# Tuning an antibody against a J domain from Emiliania huxleyi

The target was a J domain-containing protein from the alga Emiliania huxleyi, and the sequence used may represent just one domain of it. The site was mostly helical, with a stretch rich in lysine and arginine, several exposed aromatic side chains and an adjoining loop. The binder was an antibody Fv.

Target sequence: MSQSPDLYERLQLAPSASADEVRKSYRRLALKHHPDKGGKPETFKSISEAYAVLSDTERRRMYDATGEAELA

Starting antibody: VH: EVKLEESGGGLVQPGGSMKLSCAASGFLFSLQWLDWVRQSPEKGLEWVAEIGNFFQGGATNYAESVKGRFTISRDDSRSVVYLQMNNLKPEDTGIYYCTGNFLYYWGQGTTLTVSS VL: DIVLTQSPASLAVSLGQRATISCRASESLSSGSELDLNWFQQKAGQPPKFLIYAVSELASGVPARFSGSGSGTDFSLIIHPVEEDDTAVYFCQQDDNLPLTFGGGTKLEIK

Numbering runs sequentially along each chain and follows no antibody scheme. All structures and binding changes here came from a computational model that assessed predicted interfaces, and none was measured. Each round was built on and compared with the current lead, initially the starting antibody.

## Round 1: Heavy-chain N53S

Heavy-chain N53S left predicted binding essentially unchanged and was not kept. In CDR-H2, the asparagine had hydrogen-bonded to target Y26, whereas the shorter serine found no steady partner. Some heavy-chain packing also disappeared, while light-chain S60 picked up target K37. The bond to Y26 therefore seemed dispensable.

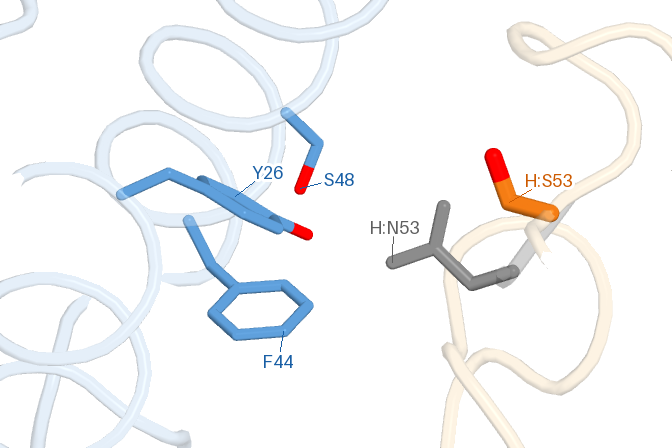
Heavy-chain N53S near target Y26, F44 and S48, with the old side chain in gray, the new one in orange and target residues in blue. The close-ups each come from a single predicted structure, whose polar contacts are dashed; the text counts only contacts that most of the models share.

## Round 2: Heavy-chain L31F + Y105M

Heavy-chain L31F + Y105M was predicted to be tolerated, but the current lead stayed. L31 in CDR-H1 had rested against target F44, and Y105 in CDR-H3 had only grazed target D36. The variant could not be placed reliably, so its contacts offered no explanation.

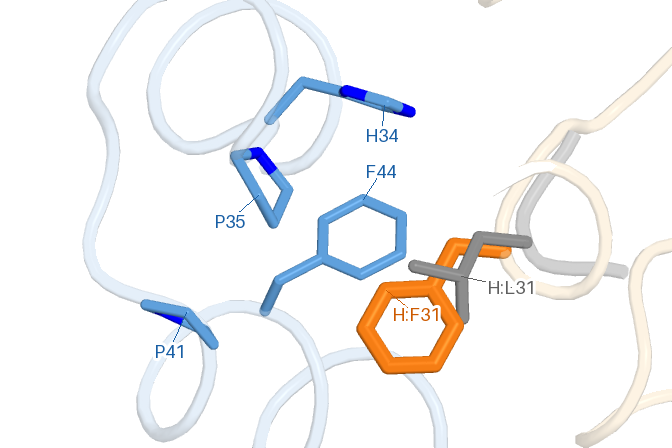
Heavy-chain L31F with target H34, P35, P41 and F44.

## Round 3: Heavy-chain F55L + Q56N

With heavy-chain F55L + Q56N, the modelled interaction got stronger, and this became the current lead. Both substitutions shrank CDR-H2 side chains. Leucine kept the phenylalanine's contacts with target S48 and E49 and exchanged K45 for A72, while asparagine lay against target Y51 and A52 as glutamine had.

Elsewhere, heavy-chain L28 met target P41, and heavy-chain N101 and Y104 formed hydrogen bonds to the target's A30 backbone and H34, respectively. Contacts with target R23, including a salt bridge, were lost. A slimmer loop may have let the antibody settle differently, though neither substitution could be credited alone.

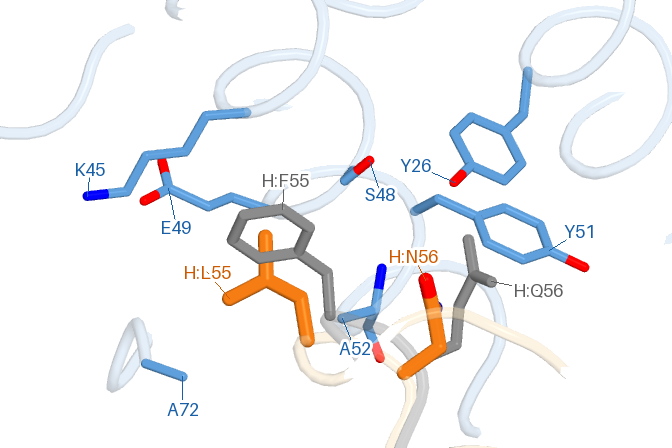
Heavy-chain F55L + Q56N with target K45, S48, E49, Y51, A52 and A72.

## Round 4: Heavy-chain N56F + light-chain G32H

Heavy-chain N56F + light-chain G32H came out behind in the prediction and was dropped. The asparagine had touched target Y51 and A52, while the CDR-L1 glycine had no stable contact. Either new ring might have crowded the interface, but the modelled arrangement was too uncertain to tell.

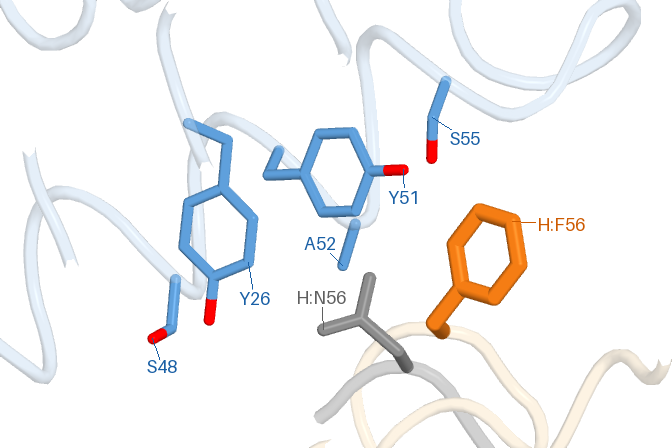
Heavy-chain N56F with target Y26, S48, Y51, A52 and S55.

## Round 5: Heavy-chain L34M + N56L + light-chain D95S

Predicted binding was reduced by heavy-chain L34M + N56L + light-chain D95S, so the current lead stood. Heavy-chain position 34 made no lasting target contact in either form, and L56 preserved the packing against target Y51 and A52. In CDR-L3, serine still touched target R27 but lacked the aspartate's salt bridge and backbone hydrogen bond.

The contacts with target P41, A30 and H34 gained in round 3 also vanished. Removing a negative charge beside an arginine was a plausible cause, although it was not tested separately.

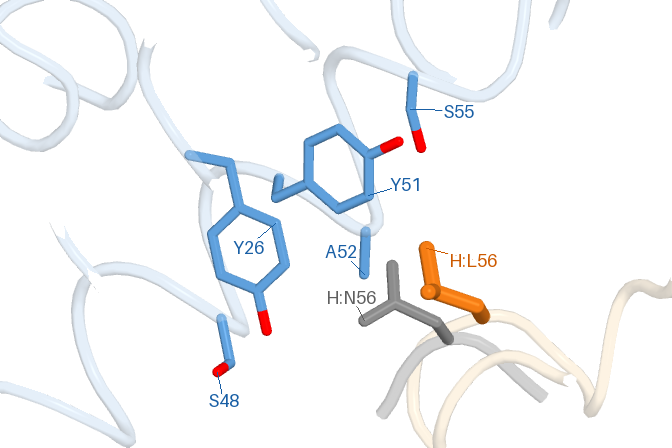
Heavy-chain N56L with target Y26, S48, Y51, A52 and S55.

## Round 6: Heavy-chain L55P

Heavy-chain L55P made little difference to predicted binding and was not adopted. Proline gave up the leucine's packing against target S48, E49 and A72, and a backbone hydrogen bond with target R59 appeared. Either that bond compensated or the packing had contributed little.

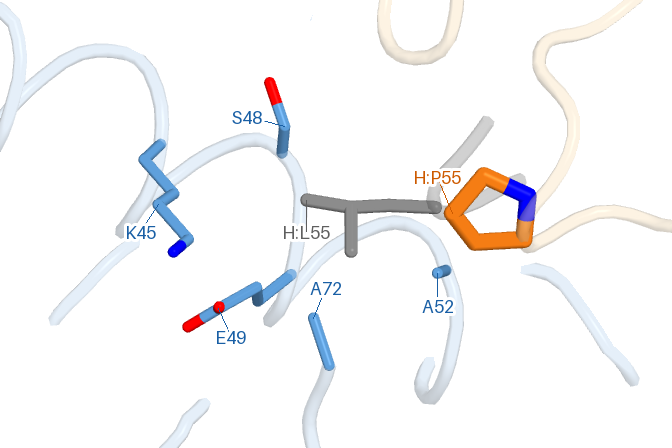
Heavy-chain L55P with target K45, S48, E49, A52 and A72.

## Round 7: Light-chain E34I

Light-chain E34I was favored by the calculation and became the current lead. This CDR-L1 glutamate had held no steady contact in the previous lead, whereas isoleucine nestled against target K24 and S25. Heavy-chain Y105 also gained a hydrogen bond to target D36, while light-chain S60 lost touch with that residue.

A lysine carries a nonpolar stalk beneath its charged tip. Covering it with a branched hydrocarbon probably did more than an unpaired acid had, even on this basic surface.

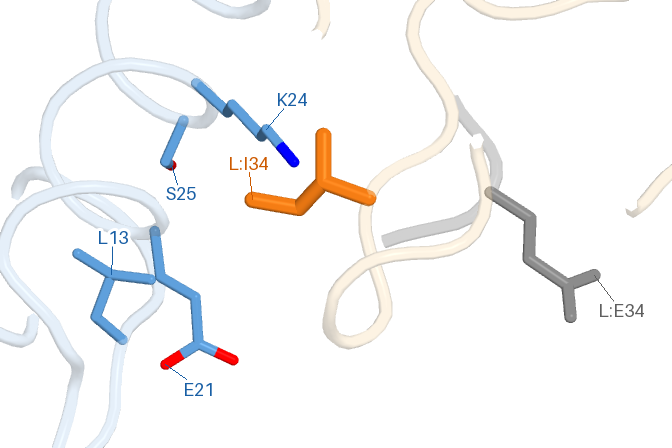
Light-chain E34I with target L13, E21, K24 and S25, the old binder laid onto the new pose.

## Round 8: Light-chain G32S

Predicted binding was about the same with light-chain G32S, and glycine was retained. Glycine had only brushed target E21, while serine packed against it and hydrogen-bonded to target K24. An exposed hydrogen bond often just replaces one with water, which may explain the lack of gain.

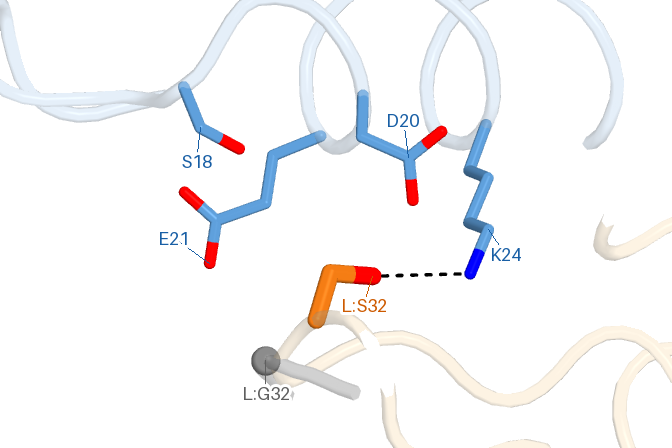
Light-chain G32S with target S18, D20, E21 and K24.

## Round 9: Heavy-chain Q32L + W33F + L34M

Heavy-chain Q32L + W33F + L34M was predicted to be advantageous and took over as the current lead. These CDR-H1 positions kept their partners: 32 lay against target F44, 33 against target Y26 and Y51, and 34 had none. Heavy-chain N101 now reached target F44, and light-chain D95 regained its salt bridge to target R27. Heavy-chain N56 lost target Y51 and S55, and light-chain S31 lost a hydrogen bond to target D20.

Leucine plausibly suited the nonpolar ring of F44 better than glutamine, and phenylalanine offered a more compact aromatic partner for the tyrosines. The gain, however, belonged to the three substitutions together.

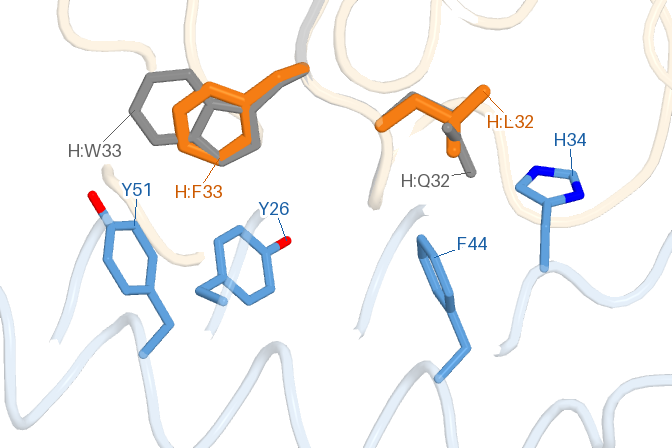
Heavy-chain Q32L + W33F with target Y26, H34, F44 and Y51.

## Round 10: Light-chain G32S + D96E + N97S

Light-chain G32S + D96E + N97S came out level in the prediction and was set aside. S32 again contacted target E21 and K24. In CDR-L3, E96 preserved the aspartate's salt bridge to target K24 and backbone hydrogen bond with target R23, but approached the like-charged target D20. S97 lost the asparagine's faint contact with R23. Small gains and costs may have cancelled.

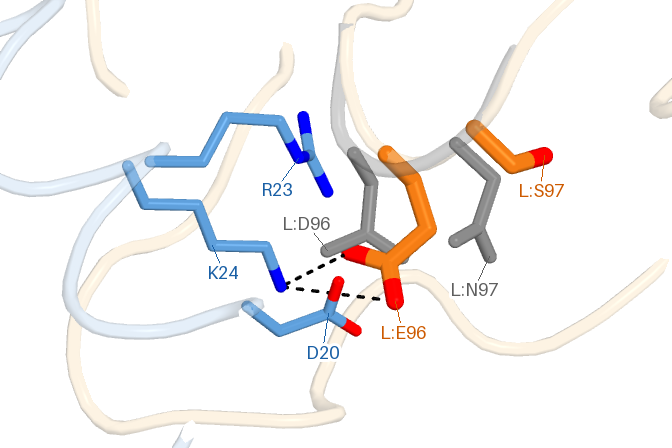
Light-chain D96E + N97S with target D20, R23 and K24.

## Round 11: Heavy-chain N101L + light-chain G32S + D96E

The modelled interaction got weaker with heavy-chain N101L + light-chain G32S + D96E, and the variant was discarded. In CDR-H3, leucine kept the packing against target A30 and F44 and added L31 and H34, but lost the asparagine's hydrogen bond to the A30 backbone. Light-chain S32 only skimmed target E21, like glycine, and E96 kept its bonds while also packing against target K24. Since both light-chain substitutions had been tolerated in round 10, suspicion fell on N101L.

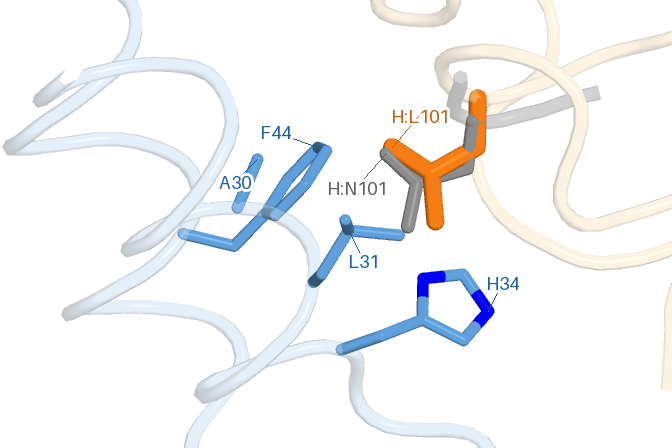
Heavy-chain N101L with target A30, L31, H34 and F44.

## Round 12: Heavy-chain Y105P + light-chain S60N + L98I

Heavy-chain Y105P + light-chain S60N + L98I was predicted to be severely damaging and was rejected. The tyrosine had hydrogen-bonded to target H34 and leaned on target D36, and proline did neither. Light-chain position 60, in CDR-L2, still touched target K37, while position 98 had no stable partner before or after.

Other contacts shifted too, including the loss of heavy-chain F33's packing against target Y26. Proline restricts the backbone and may have distorted CDR-H3, making it the likeliest cause, though it was not isolated.

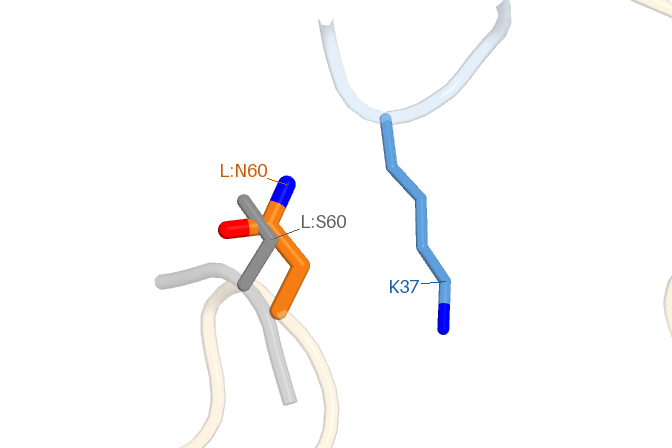
Light-chain S60N with target K37.

## Round 13: Heavy-chain L31Y + L55R + light-chain S60T

The calculation disfavored heavy-chain L31Y + L55R + light-chain S60T, leaving the current lead in place. Y31 added target S48 to the leucine's contacts with F44 and K45. R55 lost S48 but formed a salt bridge to target E49 and a hydrogen bond to the target's A72 backbone. T60 stayed against target K37, and heavy-chain L28 moved from target P41 to K45. These contacts did not readily explain the decline, although stripping water from larger polar groups may have cost more than their bonds repaid.

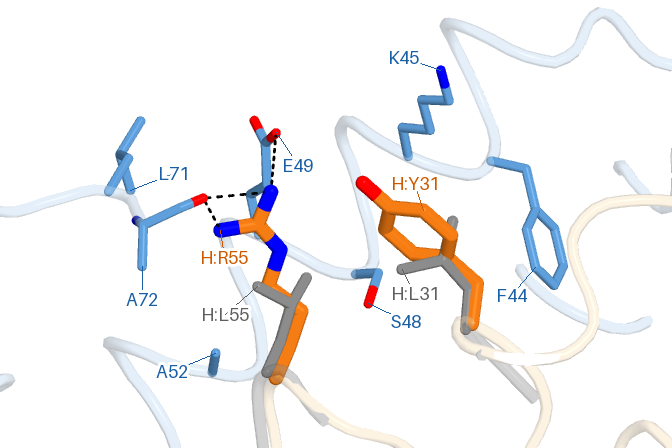
Heavy-chain L31Y + L55R with target F44, K45, S48, E49, A52 and A72.

## Round 14: Heavy-chain N101L

On its own, heavy-chain N101L reduced predicted binding and was not kept. As in round 11, leucine spread across target A30, L31, H34 and F44 but could not hydrogen-bond to the A30 backbone. Satisfying that backbone group apparently mattered more than extra nonpolar contact.

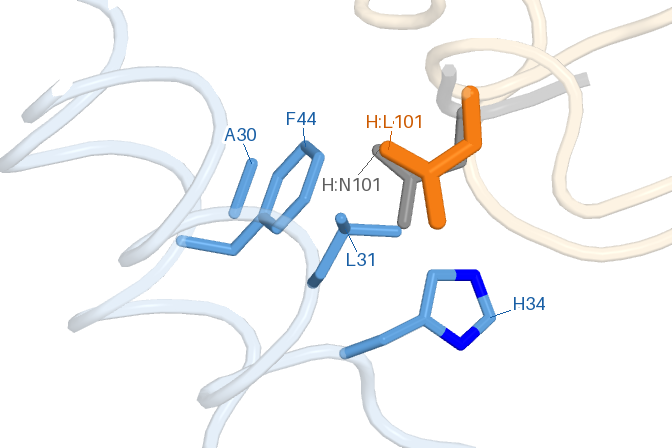
Heavy-chain N101L with target A30, L31, H34 and F44.

## Round 15: Light-chain D96E

Light-chain D96E alone was predicted to be tolerated, and aspartate stayed. Glutamate maintained the salt bridge to target K24, although the backbone hydrogen bond with target R23 and heavy-chain L55's contact with target A72 lapsed. The flexible lysine seemed able to pair with either acid.

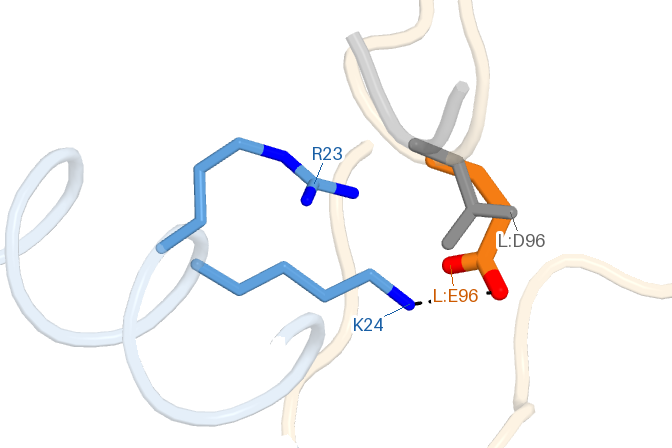
Light-chain D96E with target R23 and K24.

## Round 16: Light-chain G32S

Light-chain G32S, now on the round 9 lead, again left predicted binding unchanged and was not carried forward. Serine, like glycine, just grazed target E21, and heavy-chain L28 lost target P41. The hydrogen bond to target K24 was absent, suggesting it had never been a dependable anchor.

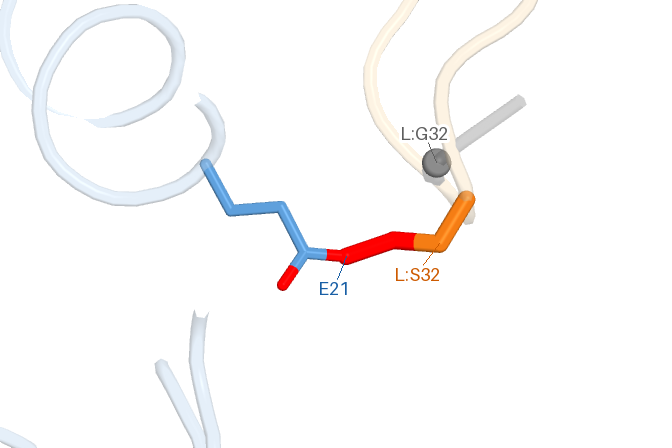
Light-chain G32S with target E21.

## The final design

The best design overall was the round 9 lead, carrying heavy-chain Q32L + W33F + L34M + F55L + Q56N and light-chain E34I. It came out far ahead of the starting antibody in the prediction, with moderate confidence in the modelled interface.

Final antibody: VH: EVKLEESGGGLVQPGGSMKLSCAASGFLFSLLFMDWVRQSPEKGLEWVAEIGNFLNGGATNYAESVKGRFTISRDDSRSVVYLQMNNLKPEDTGIYYCTGNFLYYWGQGTTLTVSS VL: DIVLTQSPASLAVSLGQRATISCRASESLSSGSILDLNWFQQKAGQPPKFLIYAVSELASGVPARFSGSGSGTDFSLIIHPVEEDDTAVYFCQQDDNLPLTFGGGTKLEIK

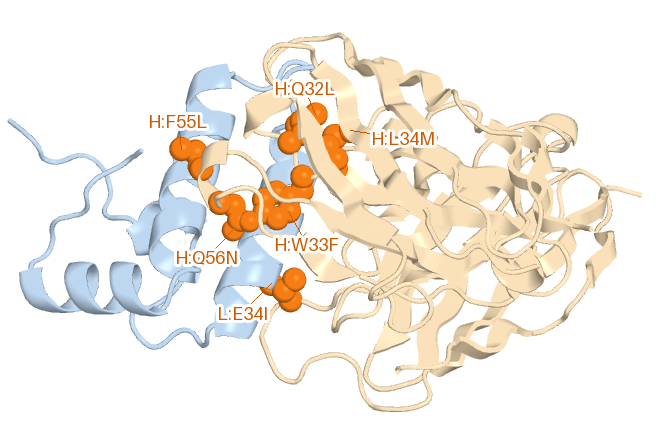
The whole final complex, with the target in pale blue, the binder in pale orange and side chains that differ from the start as orange spheres.

## What this target wants from a binder

The predictions favored compact nonpolar side chains over the target's aromatic patch. Heavy-chain L28, L31 and L32 gathered around target F44, heavy-chain F33 met target Y26 and Y51, and heavy-chain F102 covered target Y26, R27 and A30. In CDR-H2, the smaller pair of L55 and N56 was preferred to the original, with proline also tolerated at 55.

On the basic helix, the favored design combined charge pairing with packing. Light-chain D95 paired with target R27, either acid at light-chain 96 paired with target K24, and light-chain I34 lay against K24 and S25. In CDR-H3, the calculation preferred asparagine to leucine at heavy-chain 101, probably for its bond to the target's A30 backbone, while heavy-chain Y105 engaged target H34 and D36.

The clearest substitution to avoid was heavy-chain N101L. The predictions also argued against proline at heavy-chain 105, loss of the acid at light-chain 95, and bulkier replacements in CDR-H2, though only as parts of combinations. Extra contacts alone did not reliably improve predicted binding.